# Nanobody variants against a HicA family toxin

The target was a type II toxin-antitoxin system HicA family toxin, possibly a single domain of it.

Target sequence: MRTRPATPAEVDSWLTVLQQRGHLHHAQSGPDNTWTVQRERHSRPWTLHHPVLAMDWIEELVREIQQENPETRR

Starting nanobody (VHH): EVQLVESGGGVVQPGGSLRLSCAASGFTLSSYATYWYRQAAGIERELIATIFSGGYLYYVDSVKGRFTISRDNSENTMYLQMNSLRAEDTGLYYCARRKSVDSGEPYWGQGTLVTVSS

Predicted structure:
Amino acid sequence: MRTRPATPAEVDSWLTVLQQRGHLHHAQSGPDNTWTVQRERHSRPWTLHHPVLAMDWIEELVREIQQENPETRR
Amino acid sequence: EVQLVESGGGVVQPGGSLRLSCAASGFTLSSYATYWYRQAAGIERELIATIFSGGYLYYVDSVKGRFTISRDNSENTMYLQMNSLRAEDTGLYYCARRKSVDSGEPYWGQGTLVTVSS
Repeated sequence: MRTRPATPAEVDSWLTVLQQRGHLHHAQSGPDNTWTVQRERHSRPWTLHHPVLAMDWIEELVREIQQENPETRR
Repeated sequence: EVQLVESGGGVVQPGGSLRLSCAASGFTLSSYATYWYRQAAGIERELIATIFSGGYLYYVDSVKGRFTISRDNSENTMYLQMNSLRAEDTGLYYCARRKSVDSGEPYWGQGTLVTVSS
């Protein structure tokens, strides 16, 4: 459970890792603490509108990835 | 089925107050982050406030100190208390919940209209 606001740097770091591991096709930071994410190559991109909201989404995504693949791809 | 139903909108004068409700069904509010958005004519929907499942609250700067989000878990209902209303607060107000991590589309309610005018 989060006890303090997420920072933009935390969001950037997580999006980089998720993209490198193939869980996102693309992520790009935008103005005013926004991030545009694209889940798959042919998906419509959408925008996450604050570090706190972005981190909430990231945490849920990570939880779902772990539930689908309890062992990470080696 | 996940449903969100907003109510409580109306016409008020500047400086007035309104309390919006978002009745949820098909899921437990306290298990998800839930959001308030608003949309003025000709503008994209904008986030204004969030209550996270753990109870952490977030407000955008334009409403901080004027709006208060809360939740009654026994009635599965989220509220937005809006005080010191201004003309720029006019718009349709929606509550929302993320549909899945695979989509940017949330579940939306139908919206409730707030008009702030002299």

Residues are numbered sequentially along each chain, not by an antibody scheme. Every structure and binding effect described here was computed rather than measured.

## The site

The site centred on a helical stretch of the target carrying hydrophobic Val52, Leu53, Met55 and Trp57, acidic Asp56, Glu59, Glu60 and Glu64, and basic Arg63. Beside it lay the target's Trp46, Thr47 and His50, and its N-terminal segment from Met1 to Ala6.

Each mutant was built on and compared with the working design, meaning the best nanobody up to that point.

## G54S and P106I

Binder Gly54 in CDR2 only grazed target Met1, and binder Pro106 in CDR3 had no consistent contact. The mutant outperformed the starting nanobody in silico, and both edits entered the working design.

Ser54 and Ile106 were no more engaged than their predecessors, although binder Tyr56 now rested against target Thr3. An indirect effect on loop shape is possible, but the contacts single out neither edit.

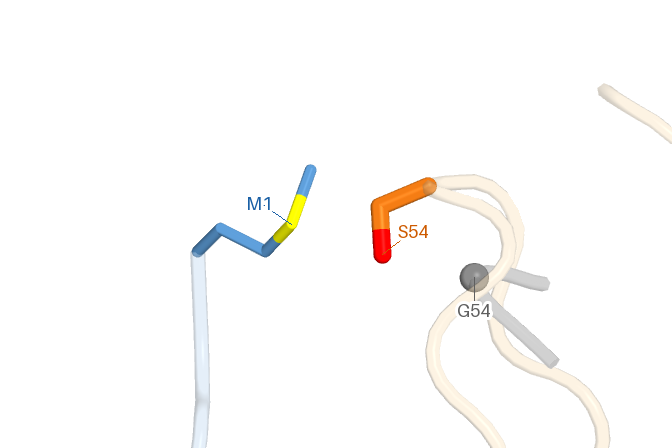
G54S beside target Met1, with the old side chain in gray, the new one in orange and target residues in blue. Dashes in these pictures mark polar contacts in a single prediction; a bond that most other predictions lack is treated as absent in the text.

## A33K

Binder Ala33 in CDR1 lay just within reach of target Asp56. Predicted affinity decreased sharply with lysine, and the edit was dropped.

The complex could not be modelled reliably. A positive charge near an aspartate looks attractive, but this position probably lacked room for so long a side chain.

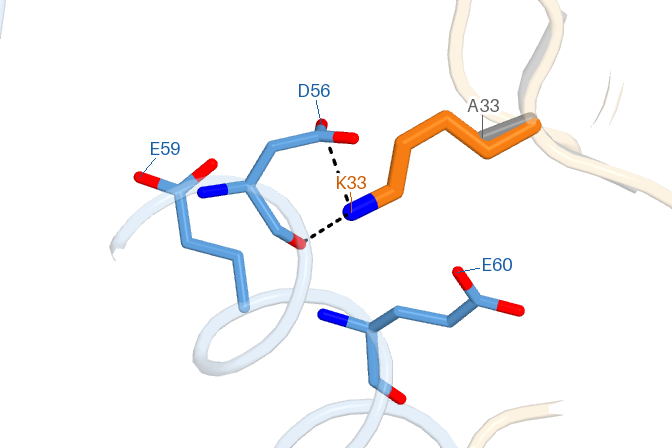
A33K with target Asp56, Glu59 and Glu60.

## Y58N and V101G

In CDR2, binder Tyr58 lay against target Pro5, His50 and Val52 and hydrogen-bonded to the histidine. In CDR3, Val101 contacted target Trp57, Glu60, Leu61 and Glu64, with a backbone hydrogen bond to Trp57. This mutant came out far behind in the prediction.

No dependable pose emerged. Both edits removed bulk from packed positions, and glycine may also have loosened CDR3, so either could have been responsible.

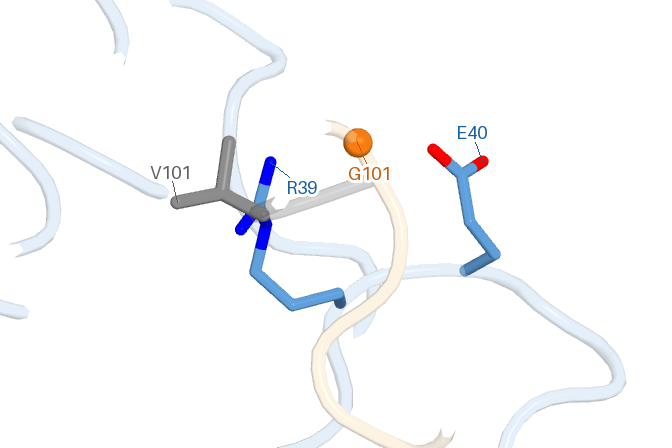
V101G with target Arg39 and Glu40.

## D102E and G104K

Binder Asp102 formed a salt bridge with target Arg39, while its CDR3 neighbour Gly104 brushed target Trp46. The pair underperformed in silico and was set aside.

Glu102 instead met target Trp46 and hydrogen-bonded to Trp57, and Lys104 made only glancing contacts. The nanobody shifted, gaining contacts with target Val52, Met55 and Asp56, but binder Tyr58 lost target His50 and framework Leu47 lost target Leu53. Those losses, with that of the salt bridge, may have outweighed the gains.

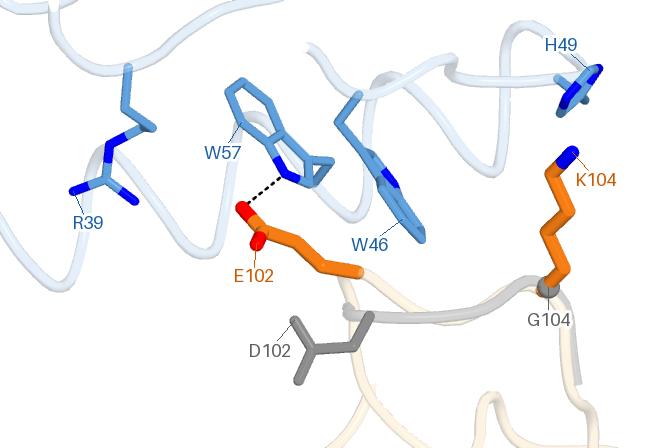
D102E and G104K with target Arg39, Trp46, His49 and Trp57.

## R98L and D102G

Binder Arg98 in CDR3 formed salt bridges with target Asp56 and Glu60 and leaned on Trp57; binder Asp102 paired with target Arg39. Replacing both brought a large decrease in predicted affinity.

The mutant's placement was uncertain. Neither leucine nor glycine can form a salt bridge, so lost charge pairing is a likely cause.

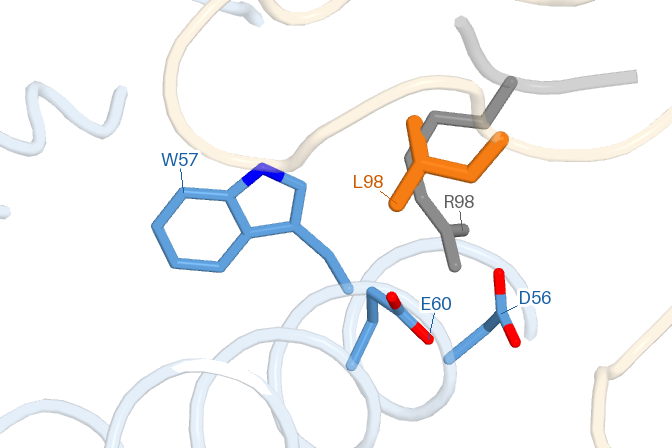
R98L with target Asp56, Trp57 and Glu60.

## R98K and D102N

These edits again replaced binder Arg98, the partner of target Asp56 and Glu60, and binder Asp102, the partner of target Arg39. The mutant came out behind in the prediction.

Lys98 kept both salt bridges and the contact with target Trp57, whereas Asn102 held Arg39 by a hydrogen bond alone. The cost could reflect that neutral replacement, or lysine's more limited hydrogen bonding compared with arginine.

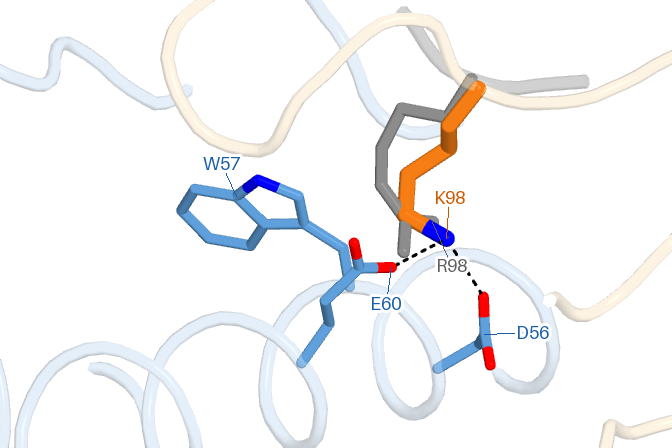
R98K with target Asp56, Trp57 and Glu60.

## A33K and R98K

Binder Ala33 skimmed target Asp56, which binder Arg98 engaged along with target Trp57 and Glu60. With lysine at both positions, the nanobody underperformed heavily in silico.

It had no reliable pose. A33K alone had behaved similarly, so this result says little about Lys98.

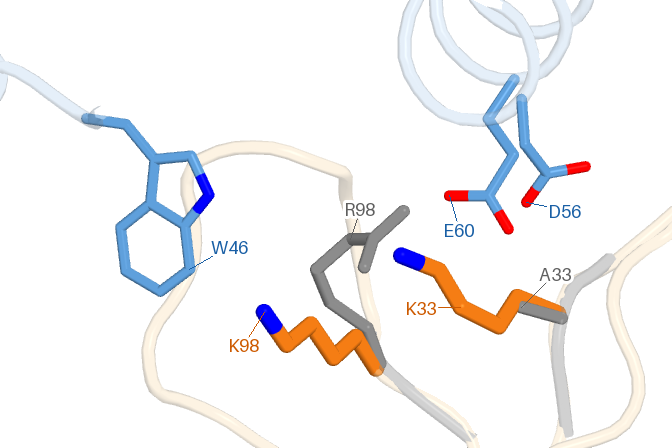
R98K and A33K with target Trp46, Asp56 and Glu60.

## D102R and G104P

Binder Asp102 was paired with target Arg39, and binder Gly104 sat at the edge of target Trp46. Predicted affinity decreased steeply, leaving the working design unchanged.

No trustworthy contacts could be read. Arginine may have been repelled by target Arg39, and proline may have forbidden a backbone shape that glycine allowed.

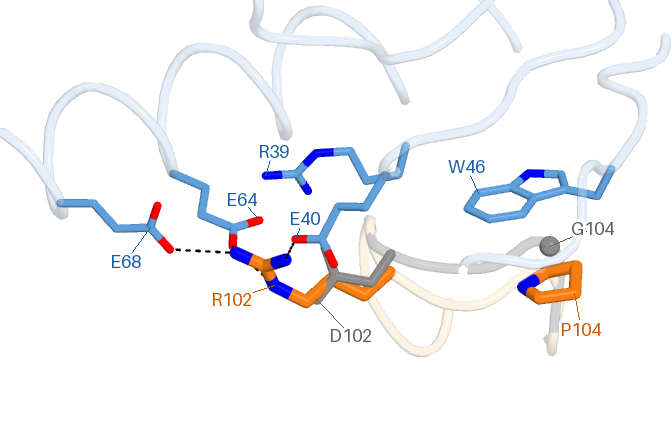
D102R and G104P with target Arg39, Glu40, Trp46, Glu64 and Glu68.

## S53R and Y58W

In CDR2, Ser53 had no lasting contact, while Tyr58 covered target Pro5, His50 and Val52 and hydrogen-bonded to His50. The mutant came out ahead in the prediction and became the working design.

Trp58 lay against target His50 and Val52 without the hydrogen bond, and binder Thr50 also reached Val52. Arg53 rested on target Arg63 despite their like charges. Added packing from the broader ring or the longer side chain plausibly helped, though the edits were not separated.

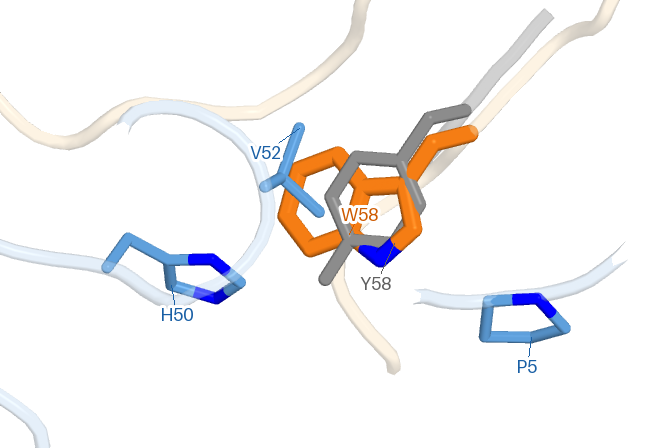
Y58W with target Pro5, His50 and Val52.

## Y56H and R98H

Binder Tyr56 in CDR2 lay along target Arg2 through Pro5. Binder Arg98 now bridged to target Asp56, contacted Trp57 and hydrogen-bonded to the Leu53 backbone. In silico, this mutant underperformed by a wide margin.

Its binding mode was unresolved. Histidine is shorter than arginine and mostly neutral, so it probably could not sustain the salt bridge; it also offers less surface than tyrosine.

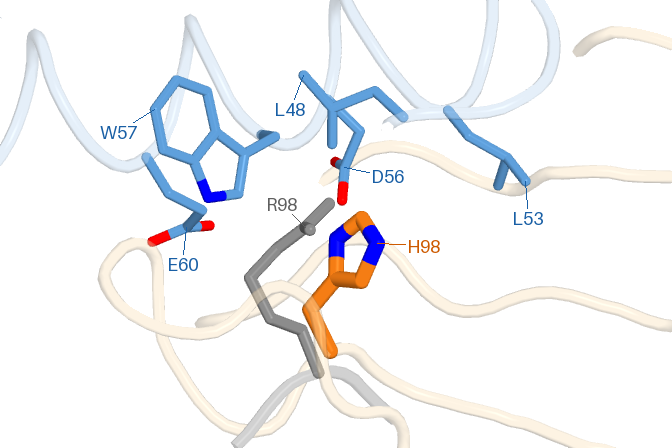
R98H with target Leu48, Leu53, Asp56, Trp57 and Glu60.

## Y35I

Binder Tyr35 in CDR1 touched target Leu53 and hydrogen-bonded to Asp56. Predicted affinity was essentially unchanged, and the working design kept tyrosine.

Ile35 preserved the Leu53 contact without the hydrogen bond. Binder Trp58 gained target Pro5, while binder Thr50 lost target Val52. Hydrophobic contact therefore seemed sufficient at position 35.

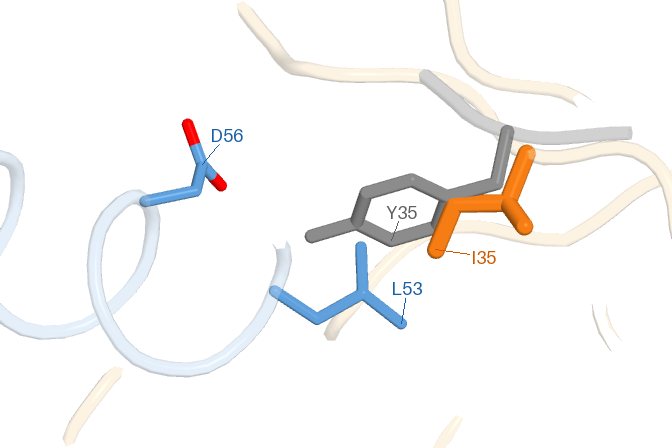
Y35I with target Leu53 and Asp56.

## D102S and S103D

Binder Asp102 held its salt bridge to target Arg39, and adjacent Ser103 lightly touched target Trp46. Moving the aspartate one place along CDR3 left the mutant behind in the prediction.

Ser102 only grazed target Arg39 and Trp46, and Asp103 found no charged partner. The relocated carboxylate apparently could not replace the original.

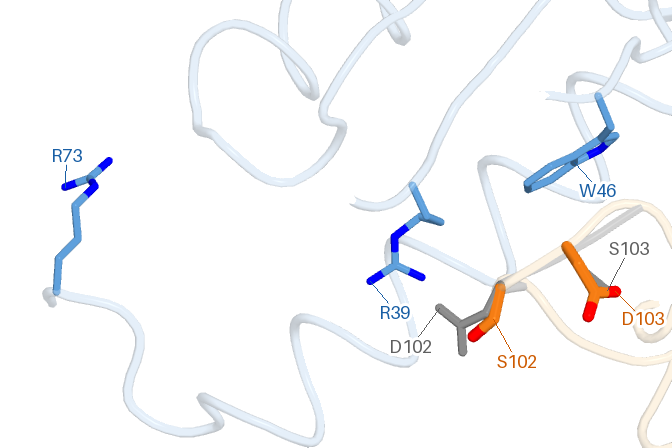
D102S and S103D with target Arg39, Trp46 and Arg73.

## V101K

Binder Val101 sat against target Trp57, Glu60, Leu61 and Glu64, its backbone hydrogen-bonded to Trp57. Predicted affinity increased greatly, and the edit was carried forward.

Lys101 kept the backbone bond and added a salt bridge to target Glu64, probably making better use of this acidic end of the helix. Binder Phe52, Leu57 and Arg98 gained contacts with target Met55, Thr3 and Leu53, respectively. The bridge from binder Asp102 to target Arg39 disappeared, so it was dispensable in this setting.

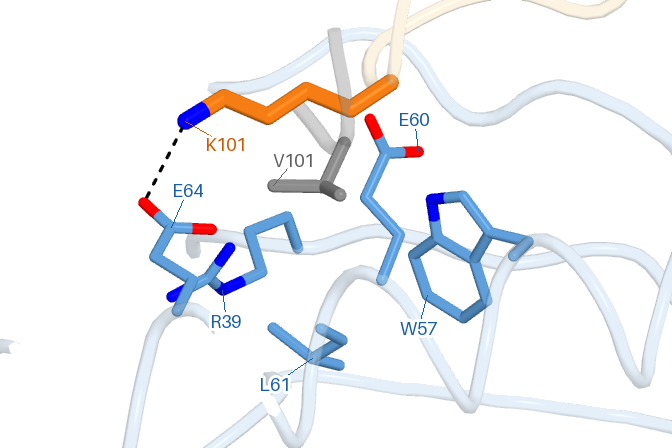
V101K with target Arg39, Trp57, Glu60, Leu61 and Glu64.

## S54F and R98L

Binder Ser54 made faint contact with target Arg2 and Glu59. Binder Arg98 bridged target Asp56 and Glu60 while lying against Leu53 and Trp57. The prediction put this mutant far behind the working design.

It could not be placed with confidence. Leucine again removed the charge at position 98, a likely cause, although bulky Phe54 may have contributed.

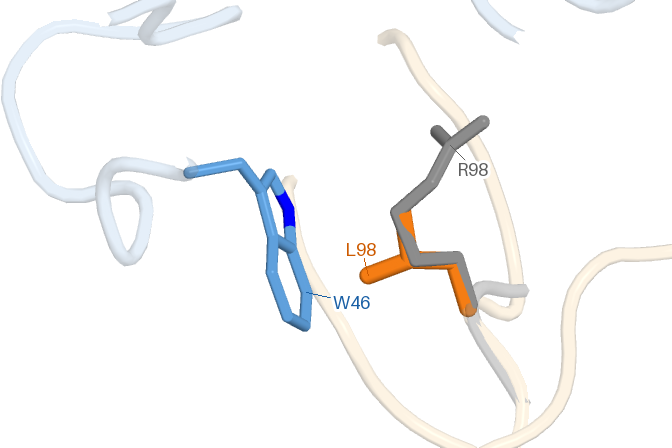
R98L with target Trp46.

## Y56R and G104A

Binder Tyr56 rested on target Arg2 and Arg4, and binder Gly104 skirted target Trp46 and Thr47. The mutant underperformed in silico and was not kept.

Arg56 still touched target Arg4, but brought like charges together, while Ala104 settled against target Trp46. Target Glu60 switched its salt bridge from binder Arg98 to Arg53. Repulsion at the basic N-terminal strand is a plausible cause, though that rearrangement could also have mattered.

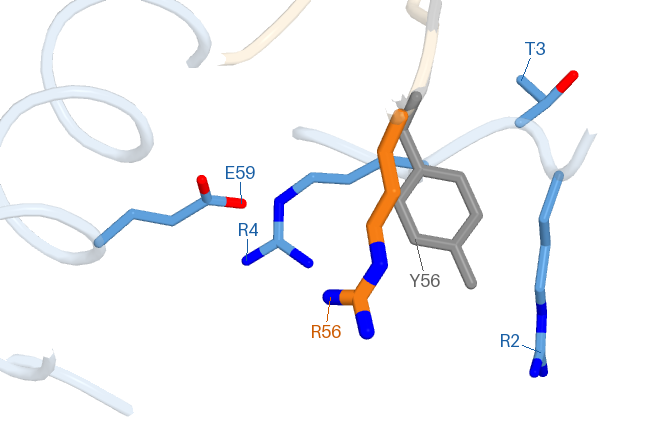
Y56R with target Arg2, Thr3, Arg4 and Glu59.

## R53Y

Binder Arg53 lay against target Arg63, close to its positive charge. Tyrosine came out about level in the prediction, so arginine stayed.

Tyr53 kept the contact without the like-charge pairing. This suggests that repulsion here had been mild or offset by other effects.

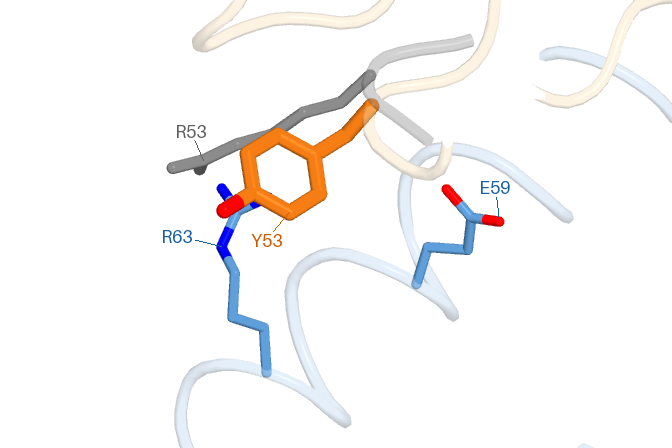
R53Y with target Glu59 and Arg63.

## G55S and R98T

Binder Gly55 in CDR2 scarcely reached target Arg2, whereas binder Arg98 engaged target Leu53, Asp56, Trp57 and Glu60. A large decrease in predicted affinity followed.

Ser55 remained peripheral, and Thr98 merely brushed target Asp56. Binder Arg53 picked up a salt bridge to target Glu60, which apparently could not make up for the charge pairing and packing lost at position 98.

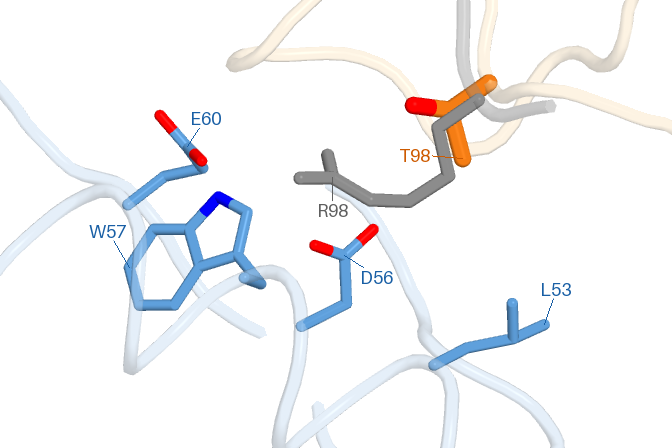
R98T with target Leu53, Asp56, Trp57 and Glu60.

## W58I

Binder Trp58 spanned target Pro5, His50 and Val52. With isoleucine, the mutant strongly underperformed in silico.

No convincing pose remained. Hydrophobicity alone seemed insufficient: tyrosine and tryptophan both offered a broad, flat ring that a short branched side chain cannot supply.

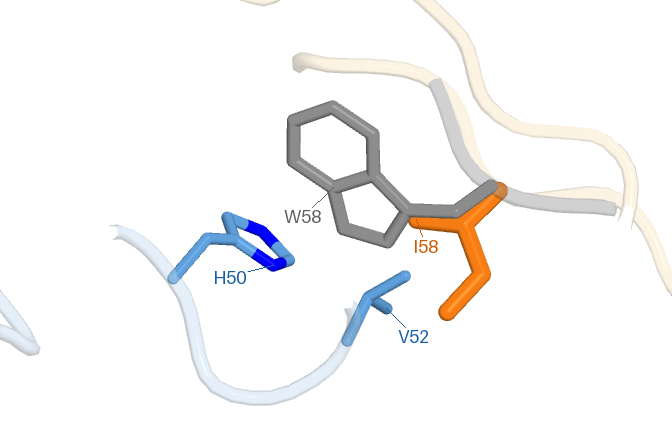
W58I with target His50 and Val52.

## R98H and K101R

Binder Arg98 paired with target Asp56 and Glu60, and binder Lys101 with target Glu64. This mutant came out far behind in the prediction, and neither edit was retained.

Its contacts could not be assigned reliably. Arg101 preserved a positive charge, making His98 the likelier cause, but neither was tested alone.

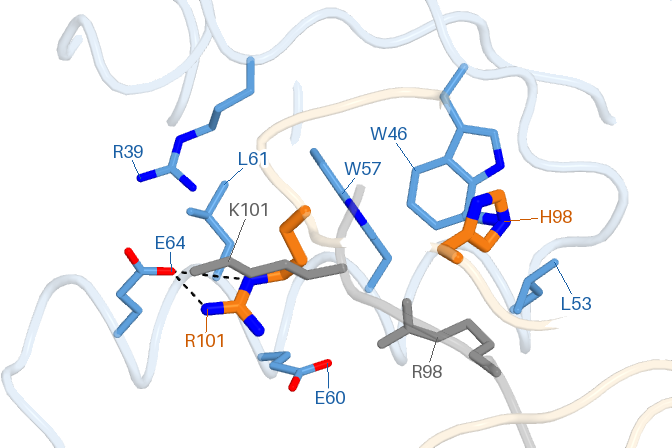
K101R and R98H with target residues including Leu53, Trp57, Glu60 and Glu64.

## The final design

The best design combined S53R, G54S, Y58W, V101K and P106I. It far outperformed the start in silico, and its interface was predicted with confidence.

Final sequence: EVQLVESGGGVVQPGGSLRLSCAASGFTLSSYATYWYRQAAGIERELIATIFRSGYLWYVDSVKGRFTISRDNSENTMYLQMNSLRAEDTGLYYCARRKSKDSGEIYWGQGTLVTVSS

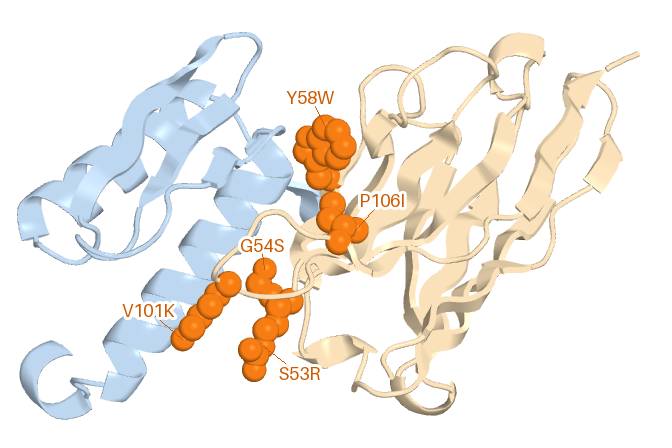
The whole final complex, with the target in pale blue, the binder in pale orange and side chains that differ from the start as orange spheres.

## What this target wants from a binder

The predictions favored long, positively charged CDR3 side chains facing the acidic helix: Arg98 for target Asp56 and Glu60, and Lys101 for target Glu64. The benefit of Lys101 was isolated by a single edit. Every mutant lacking Arg98 fell behind, although each carried a second edit.

In CDR2, they favored aromatic surfaces: Trp58 over target Pro5, His50 and Val52, and Tyr56 against target Arg2 and Arg4. Binder Phe52 packed against the helix and binder Leu57 made backbone hydrogen bonds with the target's N-terminal strand, but neither was varied. Binder position 35 accepted tyrosine or isoleucine, and position 53 arginine or tyrosine.

The predictions disfavored lysine in place of the binder's small Ala33 and isoleucine in place of its Trp58. Paired edits also argued, less directly, against a short or neutral residue at position 98, a positive charge at position 56 beside target Arg4, and replacing Asp102 while it paired with target Arg39.